The target was a PqqD family protein from Porphyromonas.

Target sequence: MRVKDNLSLRKIADEYIMIADVGDHLDYTKAIGLNETAVYLIESVQGKEFDAELWAKLLTERYEVSYEEALADVAKLIDKLREVGILE

Starting nanobody, numbered sequentially along the chain: EVQLQASGGGFVQPGGSLRLSCAASGATLRAGTVGWFRQAPGKEREFVSAIRWLIFPKHYYADSVKGRFTISRDNSKNTVYLQMNSLRAEDTATYYCAWRRPRSRSGPYYYWGQGTQVTVSS

Co-folded model of the target and the binder:
């Protein structure tokens, strides 16, 4: 899977809001709130193919977290990113 | 500098409720892990509850408090709460909150606040 190129990112306090382009315009009804960890993962794979295992491994290298816990959070993030149309 | 402030303790009868607060400056409690611990006189400090923030929040409870205590965070404030319901005499202790960074490879494992006393007695 890949992250789309047409993304808008805004930082609000300690959170980020990401909005995907839909056609020629931004669809503000498909915004997703992301924390710093989610943004780190998205930025790690810009322009690349990736899978859940790559992201889970990155989390275990950066944070004190088990692979199983990381993979569960990654799976949930991927589902949410697909729902708002950020993944292709 | 990270500073934590635990508050909300008090005296309550068995079956009663209290809500503890852990507020921070110099740290974002939505990031990393906030834990609640307690220590009764003559006993070792024990884990009570934690909320861990990786991508999404995860909630953890010691078996002795499951179903009675709820840990939460107020998104509009840099504050973590411990809602304590159905309190029992054995819940009497000094309660401490602590925070751990998301990427803590150095420094203290947890940053600790001052304790707040919870006393459950008839």
């Amino acid at each position: 899977m890949r992250v789309k190129d047409n993304l808008s990112l805004r930082k609000i306090a300690d959170e980020y809001i990401m909005i995907a382009d839909v056609g020629d315009h931004l669809d503000y009804t498909k915004a997703i709130g992301l924390n710093e960890t989610a943004v780190y993962l998205i930025e790690s794979v810009q322009g690349k193919e990736f899978d859940a295992e790559l992201w889970a491994k990155l989390l275990t290298e950066r944070y004190e977290v088990s692979y199983e816990e990381a993979l569960a959070d990654v799976a949930k993030l991927i589902d949410k990113l697909r729902e708002v149309g950020i993944l292709e | 500098e990270v500073q934590l402030q635990a508050s909300g303790g008090g005296f309550v009868q068995p079956g009663g409720s209290l809500r503890l607060s852990c507020a921070a400056s110099g740290a974002t409690l939505r990031a990393g892990t906030v834990g609640w611990f307690r220590q009764a006189p003559g006993k070792e400090r024990e884990f009570v509850s934690a909320i861990r923030w990786l991508i999404f929040p995860k909630h953890y409870y010691a078996d002795s408090v499951k179903g009675r205590f709820t840990i939460s965070r107020d998104n509009s404030k840099n504050t973590v709460y411990l809602q304590m319901n159905s309190l029992r005499a054995e819940d009497t202790a000094t309660y401490y909150c602590a925070w751990r960074r998301p990427r803590s490879r150095s420094g203290p494992y947890y940053y600790w606040g001052q304790g707040t006393q919870v006393t459950v007695s008839s």

All structures and binding effects described here are computer predictions, not laboratory measurements.

The first step made K58R in the binder's CDR2 and P102L and R105K in CDR3. K58 had grazed the target's E69, P102 had rested against its Y63, and R105 had no stable contact. The modelled interface improved, and this became the running best. R58 formed salt bridges with the target's E69 and D73, L102 stayed against Y63, and K105 hydrogen-bonded to the T60 backbone. Arginine's broad charged tip may suit those neighbouring acids, although no mutation was tested alone.

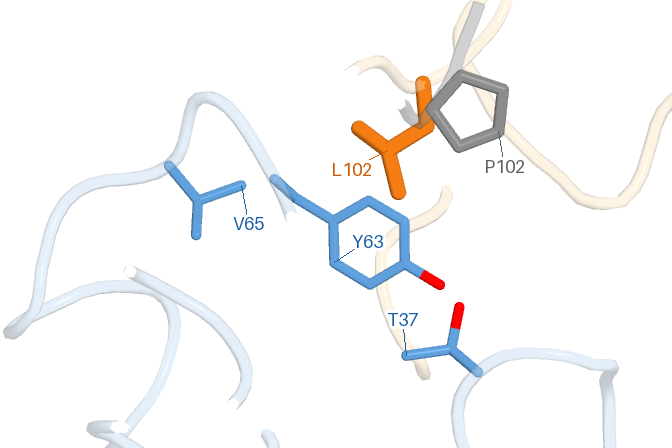
P102L beside the target's T37, Y63 and V65, with the old side chain gray, the new one orange and target residues blue. In every panel, a dashed line is a polar contact in that particular model; only those that persist from model to model count as bonds in the text.

Next came A31I, F56L and R58I. A31 had brushed the target's E36, F56 had lain across its helical residues D73, K76, L77 and K80, and R58 had paired with E69 and D73. The variant underperformed badly in silico and was dropped. I31 made only glancing contacts, L56 kept just the target's K76 and K80, and I58 could form no salt bridges. Losing both aromatic coverage and charge pairing probably loosened the hold on this helix.

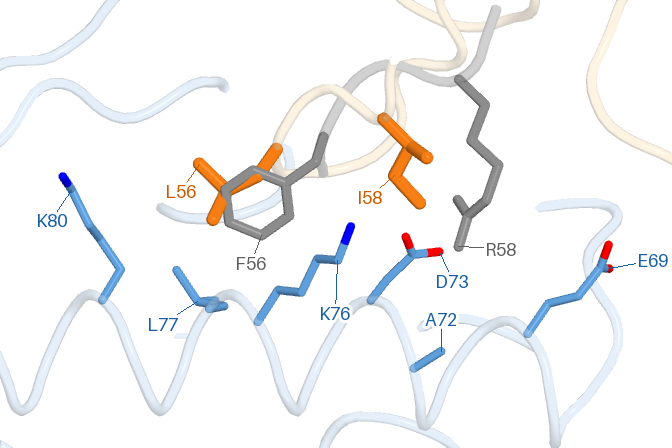
F56L and R58I with the target's E69, D73, K76, L77 and K80.

R52H and S106R followed. R52 had made a salt bridge with the target's E69 and a hydrogen bond to its E64 backbone, while S106 had no lasting contact. The modelled interface was about as good as before, so the running best stood. H52 hydrogen-bonded to the target's E69, R106 found no partner, and the binder's R103 replaced R100 in pairing with the target's E64. A polar contact may be enough at position 52.

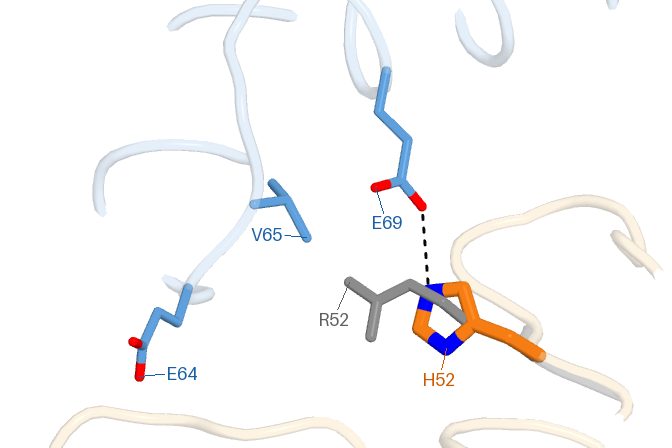
R52H with the target's E64, V65 and E69.

The fourth step combined L54S, G107N and P108L. L54 had nestled among the target's L59, Y63, V65, E69, A70 and D73, with backbone hydrogen bonds to N35 and T37. G107 and P108 had no steady partners. The modelled interface deteriorated sharply, and the mutations were discarded. No reliable binding pose emerged. Serine would leave a largely hydrophobic pocket underfilled, though the other changes could also have reshaped CDR3.

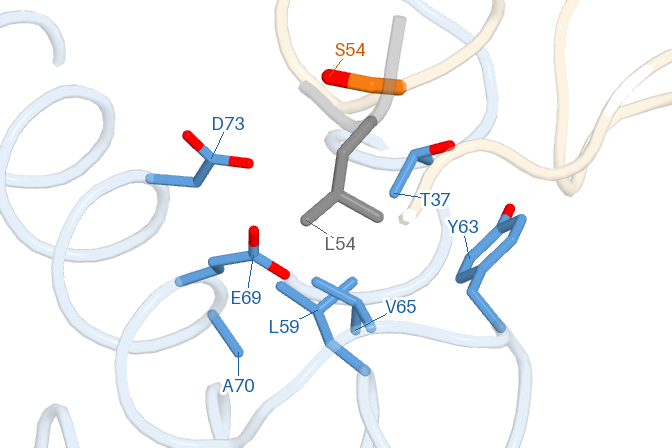
L54S with the target's T37, L59, Y63, V65 and A70.

R30S, G32S and I55L were then tried. R30 had engaged the target's E15 and N35, G32 had no regular contact, and I55 had sat against the target's T37, D73, V74 and L77. This design outperformed the running best in silico and replaced it. S30 hydrogen-bonded to the target's N35, S32 remained unengaged, and L55 also reached A38, L41 and L59. Fuller packing between the target's helices may have helped, but so may the CDR1 serines.

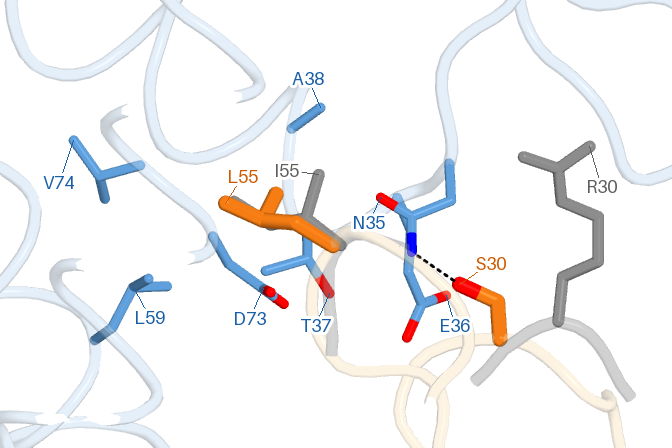
I55L and R30S with the target's N35, T37, A38, L59, D73 and V74.

The sixth step introduced A31T, L55I and S104Y. A31 had leaned on the target's E36, L55 had filled the space between its helices, and S104 had skimmed E64. The modelled interface improved, and all three mutations were carried forward. T31 hydrogen-bonded to the target's E36 and T37 and touched Y63. Y104 lay along the target's loop from E61 to E64, bonding backbone to backbone with R62. These additions probably explained the gain, since I55 gave up the leucine's extra reach.

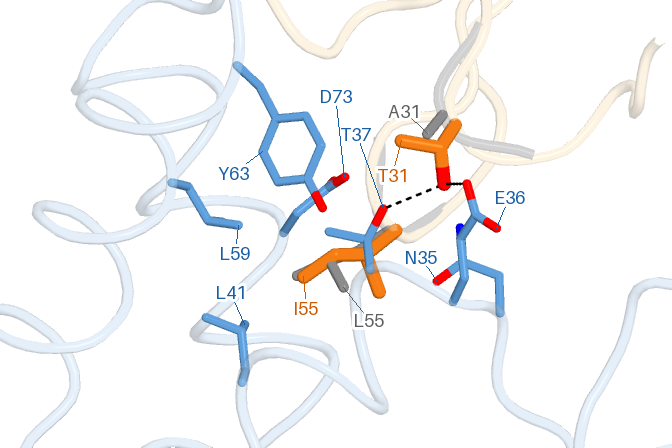
L55I and A31T with the target's E36, T37, L41, L59, Y63 and D73.

The next variant carried L54M, R100I and L102M. L54 had contacted the target's T37, Y63 and V65, R100 had formed a salt bridge with E64, and L102 had touched Y63 and bonded to the E64 backbone. It underperformed severely in silico and was set aside. The model could not place the binder with confidence. Methionine may fit the pocket less well than branched leucine, but the CDR3 changes, including the lost charge, were equally plausible causes.

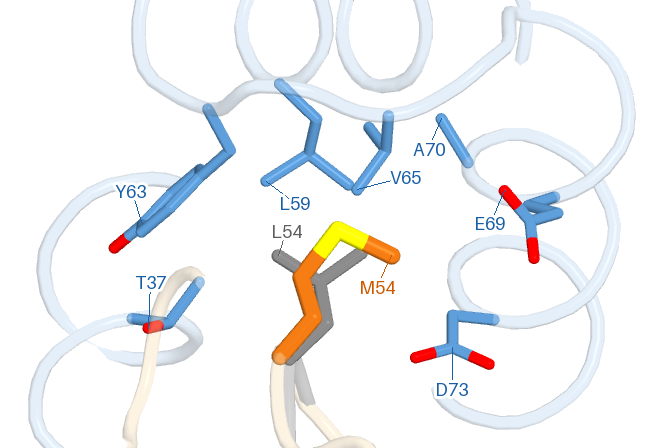
L54M with the target's T37, L59, Y63, V65 and A70.

V34M and G107D altered binder residues that had no consistent contact with the target. In silico performance was essentially unchanged, and neither was retained. The new side chains also stayed clear of the target, which probably explained the tolerance.

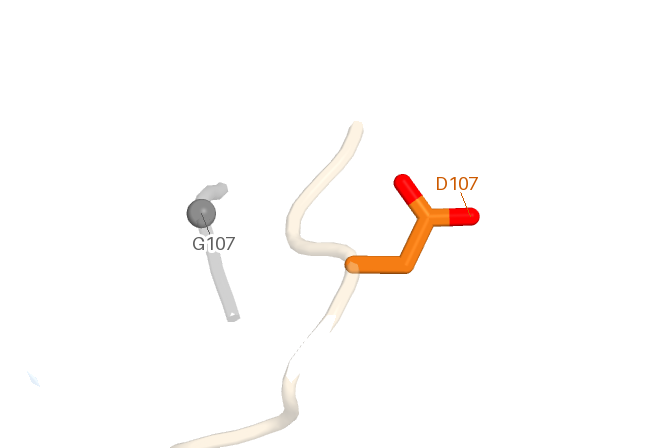
G107D, with the old binder laid onto the new pose and no target residue near enough to draw.

The ninth step made R58H, R100H and R103W. R58 had paired with the target's E69 and D73, and R100 with E64. R103 had lain against the target's Y63 and the similarly charged R62. The modelled interface deteriorated greatly, leaving the running best in place. H58 kept a hydrogen bond to the target's D73, H100 lost contact, and W103 only brushed Y63 and E64. Any relief of charge repulsion was apparently outweighed by lost salt bridges and packing.

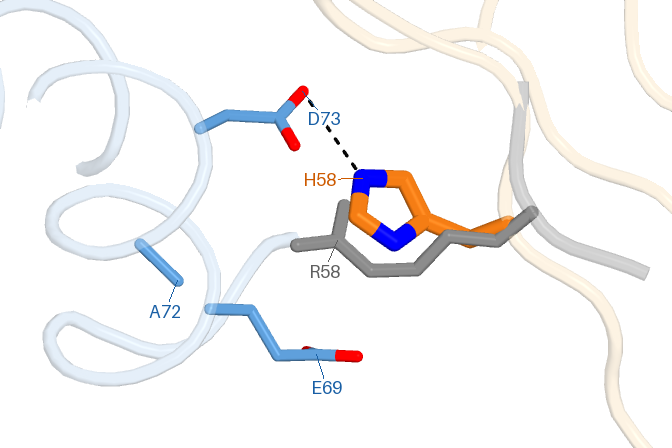
R58H with the target's E69, A72 and D73.

T31L and Y104R came next. T31 had hydrogen-bonded to the target's E36 and T37, and Y104 had covered its E61 to E64 stretch. The pair underperformed by a wide margin in silico and was rejected. L31 still touched the target's E36 and Y63 but lacked the hydrogen bonds. R104 bonded to the target loop's backbone, yet lost E61 and brought positive charge near R62. Either change could have been costly.

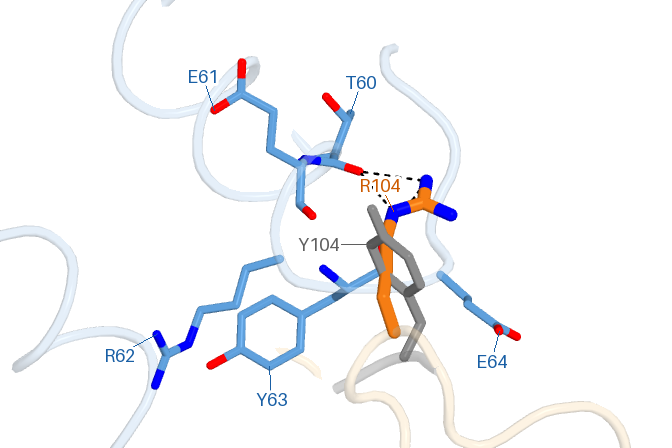
Y104R with the target's T60, E61, R62, Y63 and E64.

The eleventh step combined L54G, R58S and K105A. L54 had occupied the pocket by the target's Y63 and V65, R58 had bridged E69 and D73, and K105 by then had no persistent contact. A steep deterioration of the modelled interface followed, and nothing was kept. There was no dependable pose to inspect. Emptying the pocket while removing the neighbouring salt bridges probably left CDR2 with too little grip.

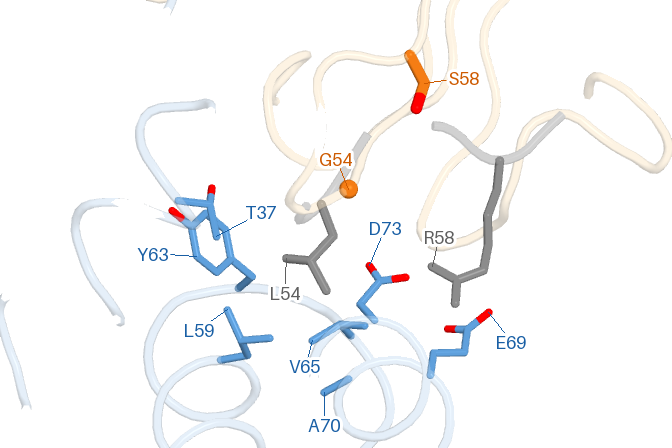
L54G and R58S with the target's Y63, V65, E69, A70 and D73.

T33V and V34M changed adjacent CDR1 residues, neither of which had steadily touched the target. The variant outperformed the running best in silico and took its place. Neither new residue engaged the target, so the contacts did not explain the gain. Since V34M had made no evident difference alongside G107D, T33V or the combination may have helped to support the binding loops.

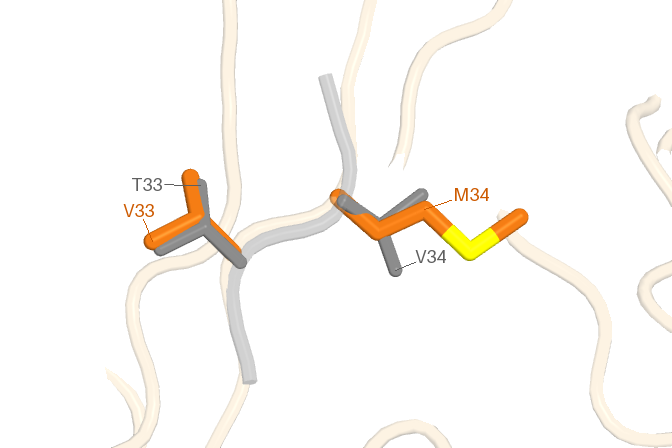
T33V and V34M, with no target residue near enough to draw.

T31N, W53V and Y104S followed. T31 had bonded to the target's E36 and T37, W53 had grazed N35, and Y104 had lain along the loop around R62. The modelled interface deteriorated, and the running best was retained. N31 kept the bond to the target's T37 but lost E36, V53 still only grazed N35, and S104 disengaged. Reduced contact at binder positions 31 and 104 was the likely cost.

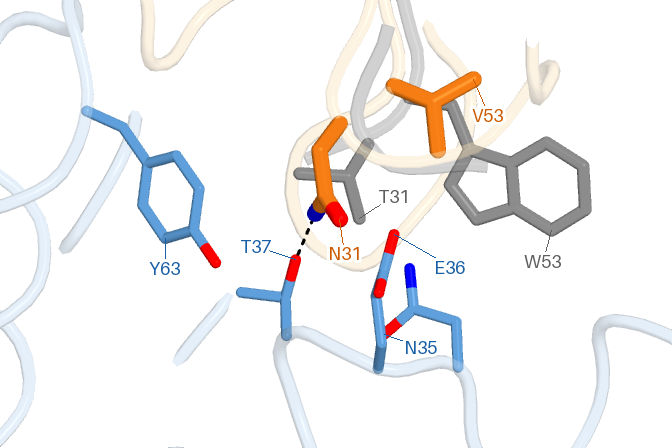
T31N and W53V with the target's N35, E36, T37 and Y63.

The fourteenth step made L54G, R58H and Y109L. L54 had sat among the target's T37, Y63, V65, A70 and D73, R58 had paired with E69 and D73, and Y109 had lightly touched E64. In silico this design underperformed drastically, and it was abandoned. Its position on the target was left uncertain. As in the earlier glycine variant, the missing leucine and arginine were the leading suspects.

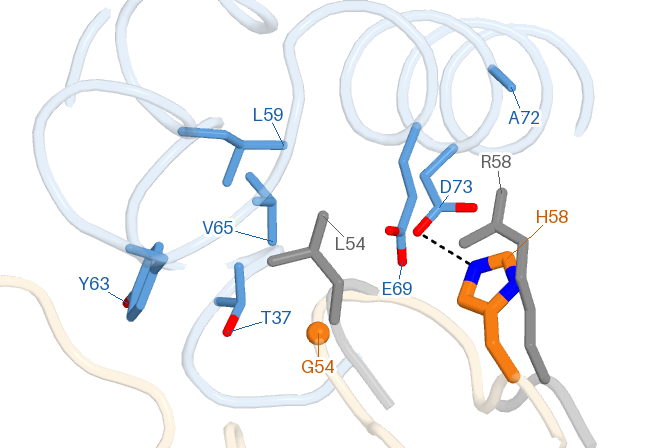
L54G and R58H with the target's Y63, V65, E69 and D73.

Another step combined T31G, I55L and Y104Q. T31 had hydrogen-bonded to the target's E36 and T37, I55 had contacted T37, D73 and L77, and Y104 had spanned E61 to E64. The variant underperformed in silico and was not kept. G31 lost the hydrogen bonds, while Q104 bonded to the target's backbone but no longer covered E61. L55 again reached further, without a net gain. Having appeared in an earlier improvement, that leucine seemed less likely to be responsible than the other mutations.

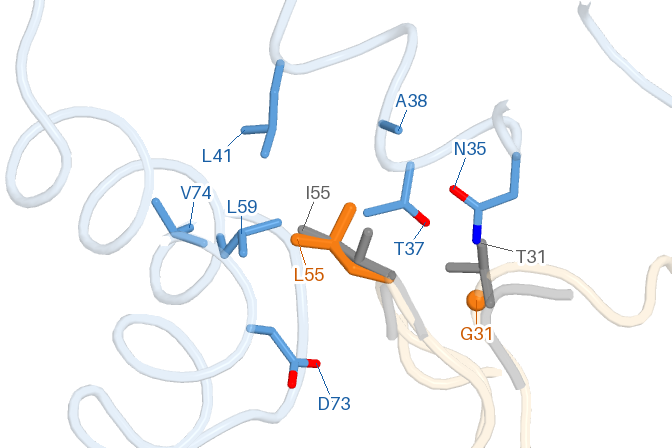
I55L and T31G with the target's N35, T37, A38, L41, L59 and V74.

L54W and R58V were then applied. L54 had filled the pocket lined by the target's Y63, V65 and A70, and R58 had formed salt bridges with E69 and D73. The modelled interface deteriorated markedly, so the running best stayed. No trustworthy pose was found. Tryptophan may have been too bulky for the pocket, and valine could not pair with the acids.

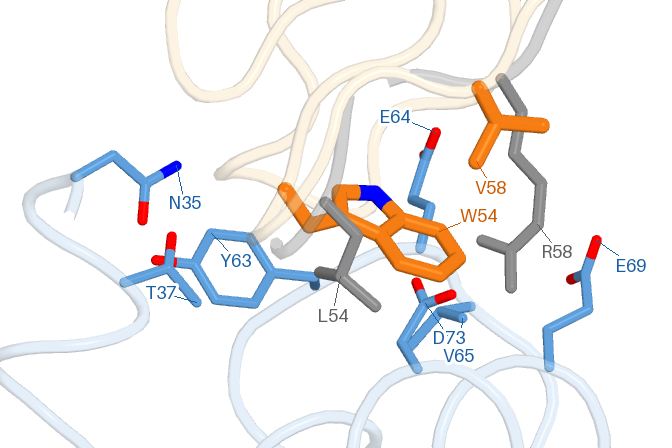
L54W and R58V with the target's T37, Y63, V65, E69 and D73.

The best design overall came from the twelfth step. It carried R30S, A31T, G32S, T33V, V34M, K58R, P102L, S104Y and R105K, had a confidently predicted interface, and far outperformed the starting nanobody in silico.

Final sequence: EVQLQASGGGFVQPGGSLRLSCAASGATLSTSVMGWFRQAPGKEREFVSAIRWLIFPRHYYADSVKGRFTISRDNSKNTVYLQMNSLRAEDTATYYCAWRRLRYKSGPYYYWGQGTQVTVSS

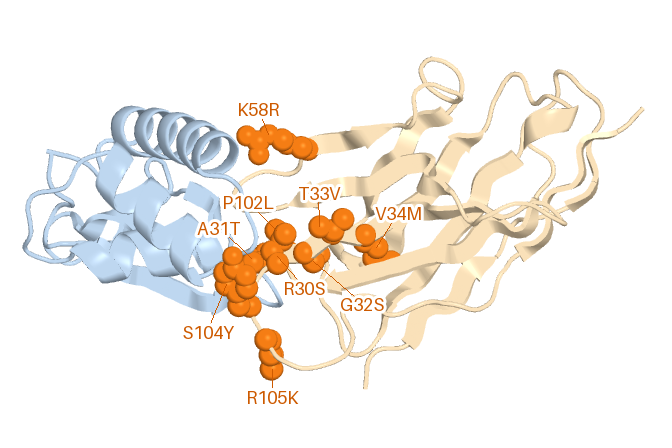
The final complex, with the target pale blue, the binder pale orange and side chains that differ from the start as orange spheres.

The predictions favored a hydrophobic CDR2 tip: leucine at binder position 54 against the target's Y63, V65 and A70, isoleucine or leucine at 55 between its helices, and phenylalanine at 56 over K76, L77 and K80. Beside it, they favored arginine at 58 for the target's E69 and D73, with arginine or histidine at 52 for E69. In CDR1, the preferred residues were small and polar, with S30 meeting the target's N35 and T31 meeting E36 and T37. In CDR3, R100 paired with the target's E64, while L102, R103 and Y104 covered the loop around Y63.

The changes to avoid were replacing the binder's L54, which always coincided with loss of a convincing pose, removing the positive charge at 58, and giving up T31 or Y104. Each was tested only alongside other mutations, so these predicted preferences rested on recurring patterns rather than isolated effects.